Designing a minibinder against a plant helical domain protein

Our target is the bifunctional inhibitor/plant lipid transfer protein/seed storage helical domain-containing protein from Mesangiospermae.

Here is its sequence: MAKKNSYYYYTLVGLMVTLLIMVEGTRAGLINLCNMNEDDLSTCKPAVTKPNPVDPPPPACCEVLKKADLSCLCSYKESPMLPALGIDPDLAMGLPPKCNLPLPQSCQGS

And here is the starting binder: SDEEEDEKLAKLMIARIPLAIMALGYNVDDLVKKEGGKDAATQAEIAIPYAEKVIKEEEERMKKEKKKSKKRVILLENLKFQVELLKDFLN

Co-folded model of the target and the binder:
């Protein structure tokens, strides 16, 4: 259907616009999730991005995870927002154990 | 099937909403928590009012601003567009 292709096209255009503004190093807004700001998230980004994730995680990433709301991070496990940001959900859920942090019960399967 | 493809497209469109809100600097943890484990129709019923509240708040904030950020204006218009696109798809 021509209409369905238009929805797909405009959704992709909107994604490209959002990512281009965020990636160009111009900070229109401050990213904050689960007590992690943009700088905190960037310390962990190499460990949760395919195809060549950094393992073990950078020490700075483990330090910010100690302050993060890990239960809140689990709410993002099934969110399509993670792939949209270039974050692999399985790698992200594997970070707390690699930093010797507990994985909350809410992170189990679903 | 067409229903399965519509569900996938709807979820893709819905996923754009919290990303666009977060790009404006608004926290989306509560929205993401409420959407978890829901079908696309339910997710849209949660996300659309949430996004409209953010749009209203950002417009009020921009009225008080003497110098408007061009990037924030673009991000706000993008959020509005994605919300209207989603509403049109579901209608």
């Amino acid at each position: 259907m021509a209409k369905k292709n238009s929805y797909y096209y405009y959704t992709l255009v909107g994604l490209m616009v959002t990512l281009l503004i965020m990636v160009e190093g111009t900070r229109a807004g401050l990213i904050n999730l689960c007590n992690m700001n943009e700088d905190d998230l960037s310390t962990c980004k190499p460990a949760v991005t395919k195809p060549n994730p950094v393992d073990p995680p950078p020490p700075a990433c483990c330090e910010v995870l100690k302050k993060a709301d890990l239960s809140c991070l689990c709410s993002y496990k099934e969110s399509p927002m993670l792939p949209a940001l270039g974050i692999d959900p399985d790698l992200a859920m594997g970070l707390p154990p690699k930093c010797n942090l507990p994985l909350p019960q809410s992170c189990q399967g679903s | 099937s067409d229903e399965e493809e519509d569900e996938k497209l709807a979820k893709l469109m819905i996923a754009r909403i919290p990303l666009a809100i977060m790009a404006l600097g608004y926290n989306v943890d509560d929205l993401v928590k409420k959407e978890g484990g829901k079908d696309a129709a339910t997710q849209a019923e949660i996300a659309i009012p949430y996004a409209e509240k953010v749009i209203k708040e950002e417009e009020e904030r921009m009225k008080k601003e003497k110098k408007k950020s061009k990037k924030r204006v673009i991000l706000l218009e993008n959020l509005k567009f994605q919300v209207e696109l989603l509403k049109d798809f579901l209608n």

Nothing here was measured at the bench; the structures and the effects on binding are all computed.

We begin with three swaps in the binder: R16H and A20I in helix 1, and K33R in helix 2. R16 lies against the target's T11 and L15 and hydrogen-bonds to T18 and the G14 backbone. A20 has no steady partner, and K33 grazes target S75. Together, the swaps are predicted to boost binding, and all three carry forward into the current lead. H16 keeps the hydrogen bonds and rests on target G14 and L15, I20 and binder L75 reach target T18, and R33 still only grazes S75. A snugger fit around T18 may be the reason, though we can't credit any one swap.

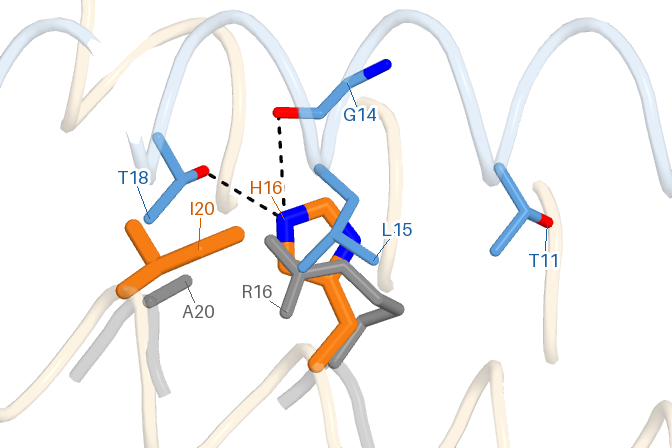
R16H and A20I, with old side chains in gray, new ones in orange, and target T11, G14, L15 and T18 in blue. Here and below, any dashes link polar atoms that lie close in one sampled model; the discussion ignores those that don't recur across predictions.

Next comes G36H, at a loop glycine with no steady target contact. Computed binding goes down sharply, and the binder can no longer be placed on the target with confidence. Contacts don't explain this. Perhaps the loop needs a backbone shape that glycine adopts more easily than histidine.

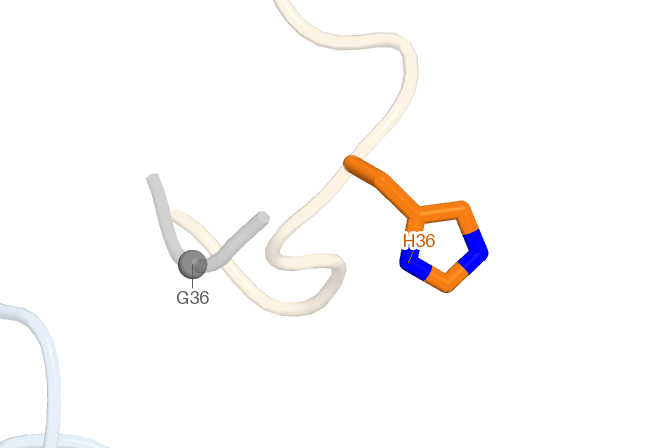
G36H, with no target residue near enough to draw.

Back on the current lead, M13H replaces a helix 1 methionine that leans on target T11. The modelled interface deteriorates. Histidine still meets T11, but binder V32 loses target S75, N78 stops resting on target G14, and Q82 loses its hydrogen bond to the target's Y10 backbone. A rigid, polar ring may seat the helices less well than flexible methionine.

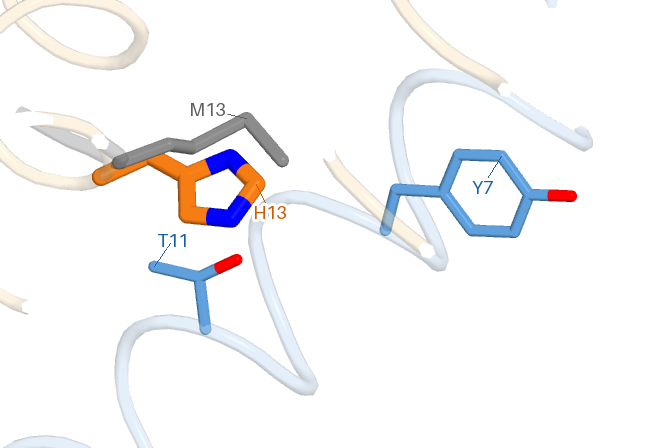
M13H beside target Y7 and T11.

In helix 4, F89 sits against target Y7, and F89W enlarges its ring. This is expected to reduce affinity. Tryptophan keeps the Y7 contact, and helix 1 even gains contacts with target Y7, L15 and P80, so the cause is unclear. Touching more of the target doesn't guarantee a better prediction.

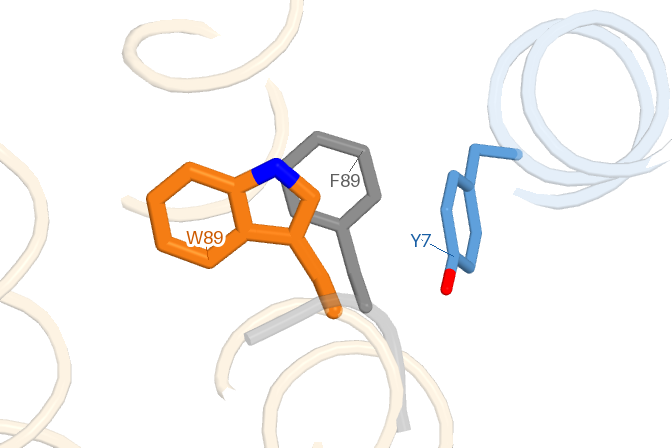
F89W beside target Y7.

On the same helix, F81L changes the phenylalanine that rests on target Y10. The swap is predicted to be damaging. Leucine makes no steady contact with the target, which suggests that it takes the reach and broad face of an aromatic ring to meet this tyrosine.

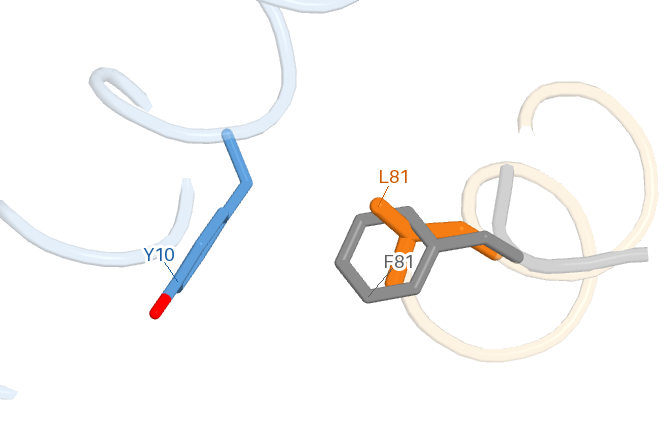
F81L with target Y10.

Now take H16A, I20T and D30E together. H16 hydrogen-bonds to target G14 and T18, I20 touches T18, and D30, in helix 2, has no steady partner. Computed binding is about unchanged, so we keep the current lead. A16 touches only target L15, but T20 forms a hydrogen bond to T18, and binder L12 and M13 pick up contacts. These gains may offset the loss of histidine's hydrogen bonds.

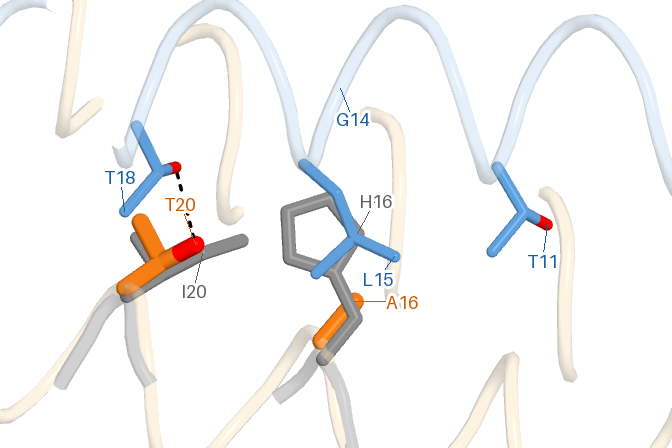
H16A and I20T with target T11, G14, L15 and T18.

What about L85Y? This helix 4 leucine nestles against target Y7 and Y10. The swap is predicted to diminish binding. Y85 keeps only Y7, while binder I20, I74 and Q82 lose their respective contacts with target T18, I21 and Y10. Losses so widely spread suggest that the bulky ring shifts the whole binder.

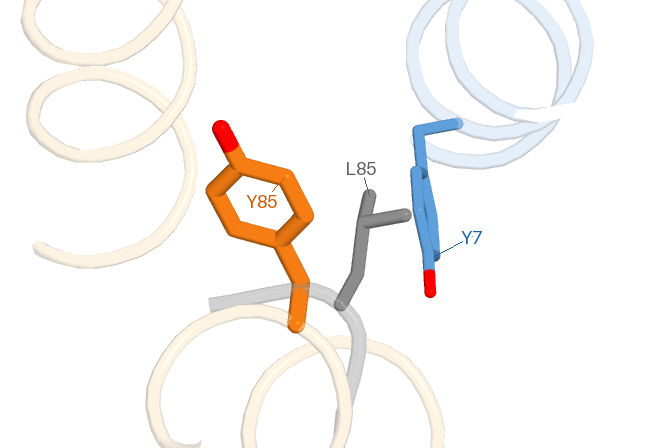
L85Y beside target Y7.

The next design combines E5Q in helix 1, V32F in helix 2 and D88V in helix 4. E5 brushes target K4 and Y8, V32 sits against target S75 and Y76, and D88 hydrogen-bonds to target Y7. The modelled interface deteriorates severely, leaving no reliable bound arrangement. Phenylalanine may crowd its site, and valine's side chain can't make aspartate's hydrogen bond, but we can't separate these effects.

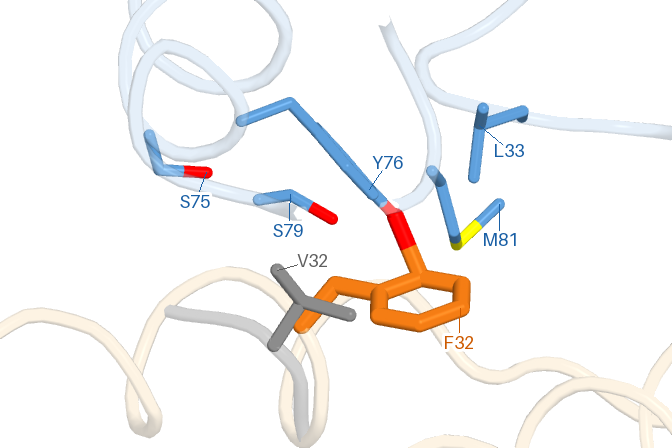
V32F with target L33, S75, Y76, S79 and M81.

D6H, R33H and L75V span the same three helices. D6 forms a salt bridge with target K4, R33 skims target S75, and L75 touches target T18 and I21. Computed binding goes down. H33 gains a hydrogen bond to S75, but H6 hardly reaches K4, V75 keeps only I21, and binder K71 slips off I21. The lost charge pair and shorter hydrophobic side chain plausibly outweigh the new bond.

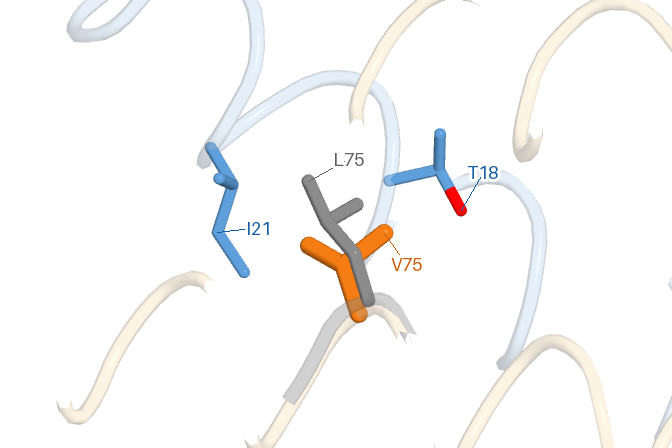
L75V with target T18 and I21.

Within helix 4, we now have K71A, L85K and F89W. K71 touches target I21 and forms a salt bridge with E24, L85 meets target Y7 and Y10, and F89 also meets Y7. The combination is expected to reduce affinity. A71 keeps only I21, K85 keeps only Y7, W89 has no steady partner, and binder M13, I20 and I74 lose contacts too. The fit seems to loosen along the target's helix, with no single swap clearly responsible.

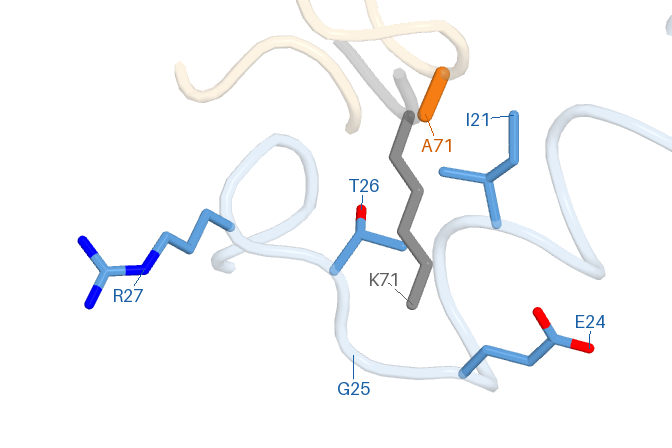
K71A with target I21, E24, G25, T26 and R27.

I74L moves the branch point of a helix 4 side chain that touches target I21. It is predicted to be tolerated, with no clear gain, and the current lead stands. Leucine keeps I21 and adds target V17, so this hydrophobic patch appears to accept either shape.

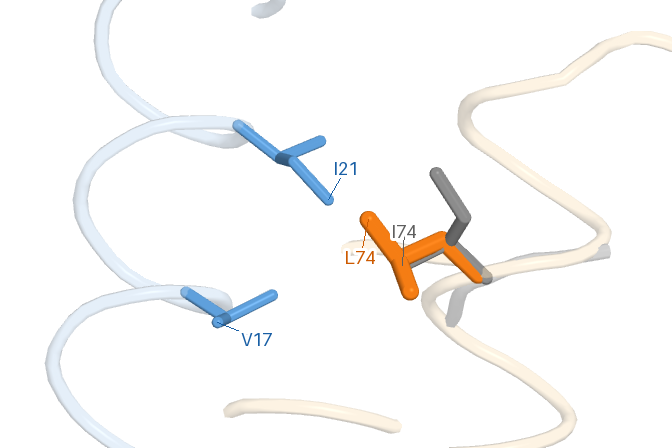
I74L with target V17 and I21.

Next, I20A and R33K restore two starting residues, while K68P puts proline in a loop. I20 rests on target T18, R33 grazes target S75, and K68 has no steady partner. This design is predicted to diminish binding. A20 scarcely reaches T18, and binder L75 loses it, while contacts at 33 and 68 are unchanged. That fits a benefit from filling the space beside T18, although the other swaps could also contribute.

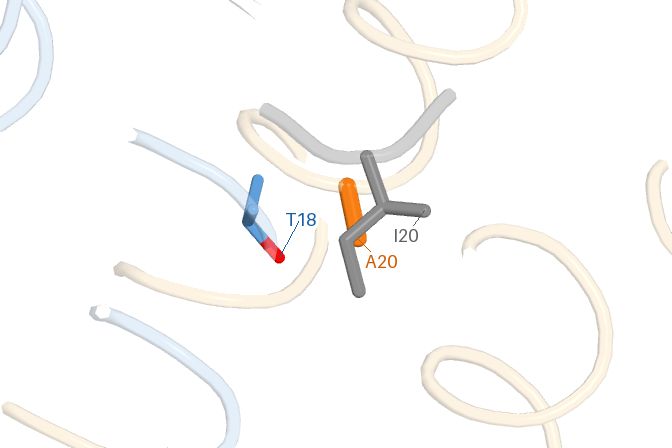
I20A beside target T18.

We return to the leucine against target Y7 and Y10, this time with L85Q. Computed binding holds about level, and the swap isn't carried forward. Q85 touches only Y7, while binder M13 gains Y7 and H16 adds a hydrogen bond to the target's L15 backbone. Since glutamine also gives up Y10, tyrosine's earlier penalty more likely came from its bulk than from that loss alone.

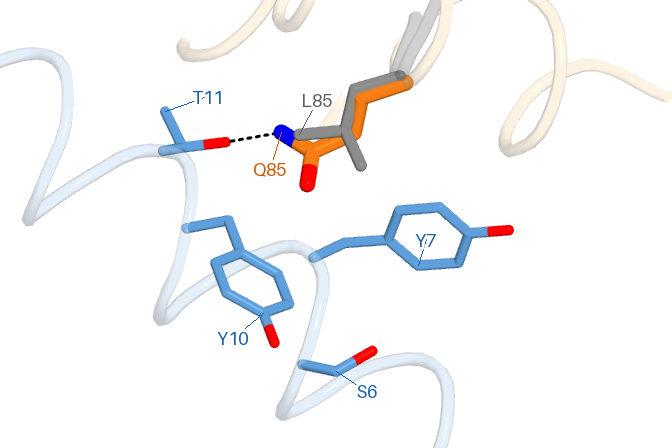
L85Q with target S6, Y7, Y10 and T11.

Now consider P18G, at a helix 1 proline that lies against target M81. The modelled interface improves, and this design becomes the current lead. Glycine only brushes M81, so direct contacts don't explain the gain. Proline lacks the backbone NH that a helix uses for hydrogen bonding, and removing it may let helix 1 settle more comfortably.

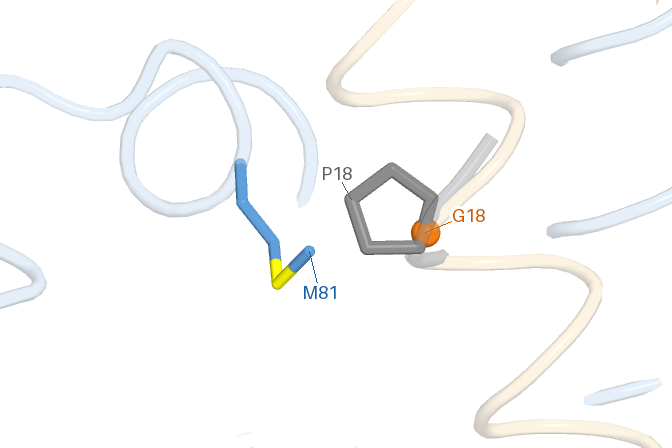
P18G beside target M81.

On that background come A15I, L85I and D88M. A15, in helix 1, touches target P80 and M81; L85 meets target Y7 and Y10; and D88 hydrogen-bonds to Y7. The set is predicted to be highly damaging. I85 keeps both tyrosines, but I15 loses M81, M88 only skims Y7, and binder Q82 loses its bond to the Y10 backbone. Crowding at 15 and the missing hydrogen bonds are both possible causes.

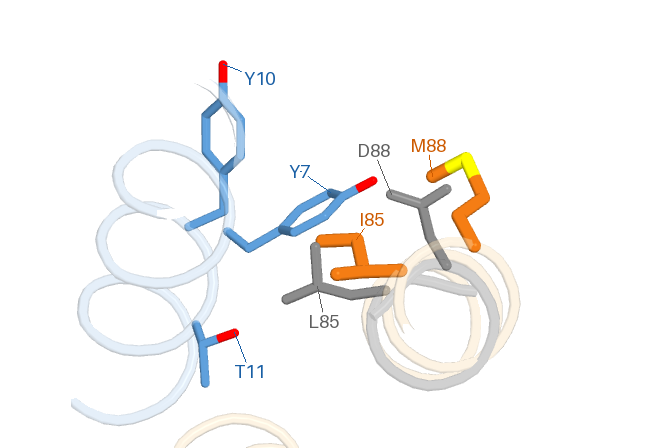
L85I and D88M with target Y7, Y10 and T11.

K71N changes the helix 4 lysine that touches target I21 and pairs with the charge of E24. Affinity is expected to stay much the same, so lysine remains. Asparagine keeps I21 and hydrogen-bonds to E24, suggesting that a neutral polar partner can stand in for the salt bridge.

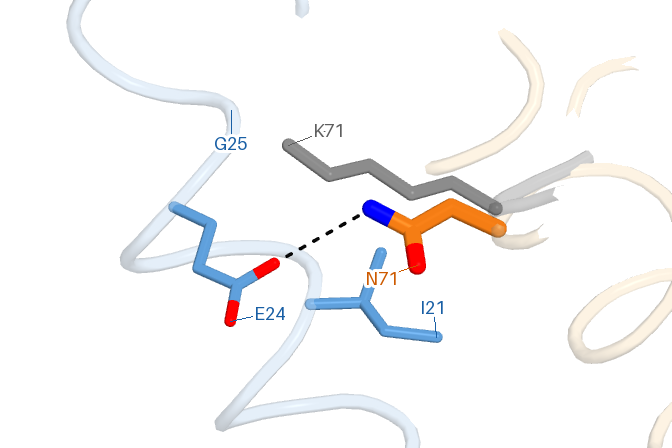
K71N with target I21, E24 and G25.

Another design joins L9M, N27V and K71F. L9, in helix 1, rests on target Y8; the loop residue N27 lightly touches target N32 and L33; and K71 meets target I21 and E24. Computed binding goes down steeply, and no trustworthy complex emerges. Phenylalanine offers E24 neither a charge nor a hydrogen bond, which may matter, but the other swaps could be just as responsible.

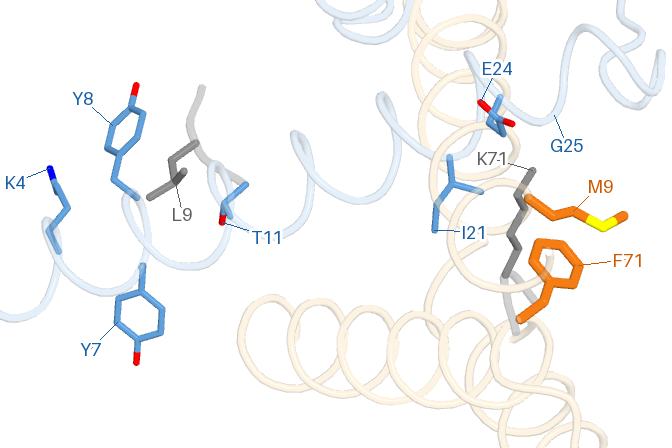
L9M and K71F with target K4, Y7, Y8, T11, I21, E24 and G25.

Over in helix 2 we have D29P. The aspartate tucks against target L33, C34 and C72, hydrogen-bonding to Y76 and the C34 backbone. This swap is expected to reduce affinity greatly, and the binder's placement becomes uncertain. Proline's side chain can make neither bond and may also distort the local backbone, so we have probably removed an anchor.

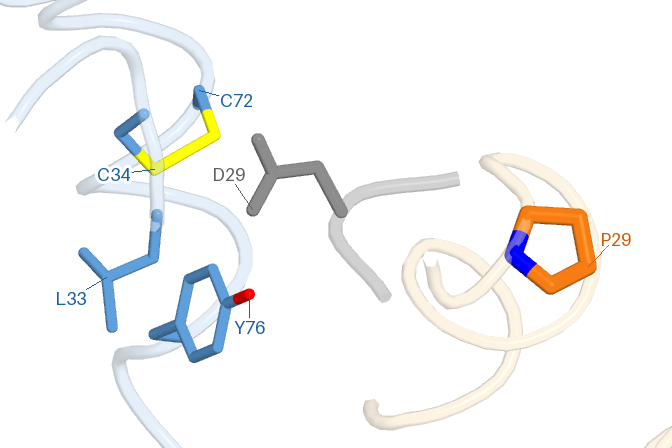
D29P with target L33, C34, C72 and Y76.

Now take M13T and H16S in helix 1, with F89Y in helix 4. M13 touches target T11, H16 lies against target G14, L15 and T18 with hydrogen bonds to G14 and T18, and F89 meets target Y7. The modelled interface deteriorates markedly. T13 and S16 make only glancing contact, Y89 has no steady partner, and binder Q82 and L85 lose target Y10, despite new contacts early in helix 1. Alanine at 16 was tolerated in different company, so the cause may be the combined losses more than a small residue at 16.

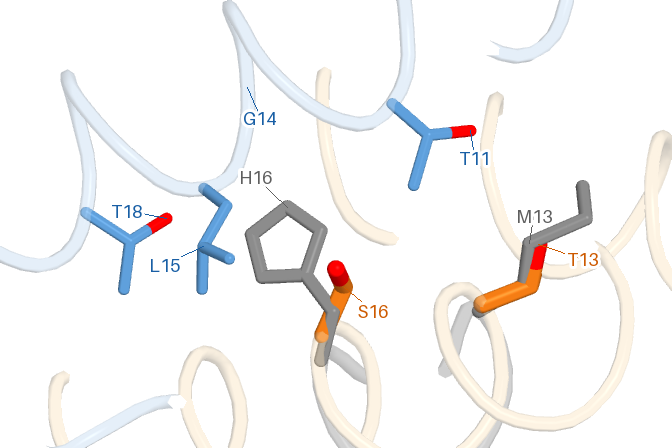
H16S and M13T with target T11, G14, L15 and T18.

The best design overall therefore carries R16H, P18G, A20I and K33R, which together are expected to enhance affinity greatly over the start.

Here is its sequence: SDEEEDEKLAKLMIAHIGLIIMALGYNVDDLVRKEGGKDAATQAEIAIPYAEKVIKEEEERMKKEKKKSKKRVILLENLKFQVELLKDFLN

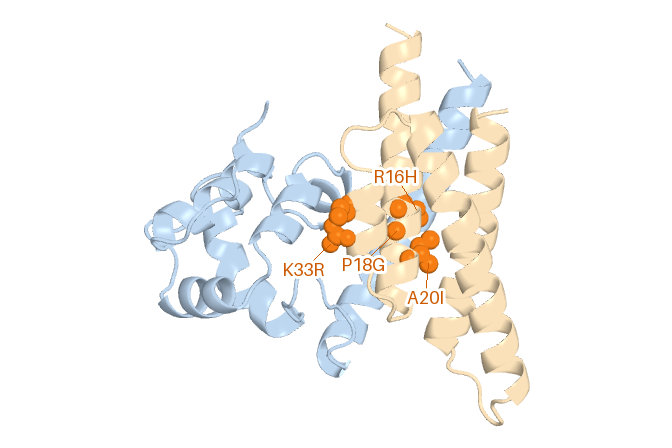
The whole final complex, with the target in pale blue, the binder in pale orange, and side chains that differ from the start as orange spheres.

So what does this target want from a binder? Along the target helix running from K4 to E24, the predictions favor close hydrophobic contact with well-placed polar partners. Around target G14 and T18, that means binder H16 and N78 for hydrogen bonds, with I20 and L75 filling the space, although alanine at 16 with threonine at 20 appears to serve too. Target T11 is better matched by methionine than histidine at binder position 13. Against target Y7 and Y10, the favored binder has phenylalanines at 81 and 89, leucine or glutamine at 85, and hydrogen bonds from Q82 and D88. Its acidic E5 and D6 face target K4, lysine or asparagine at 71 faces target E24, and isoleucine or leucine at 74 covers target I21.

On the target's other patch, the predictions favor binder D29 bonding to target C34 and Y76, compact A15 and V32 alongside hydrophobic L19 near target M81, and glycine over proline at binder position 18. They argue against proline at 29, histidine in place of the loop glycine at 36, leucine at 81, tyrosine at 85 and tryptophan at 89. More tentatively, because those swaps came in groups, they also discourage adding bulk at 15 or 32 and stripping the polar groups from 71 or 88.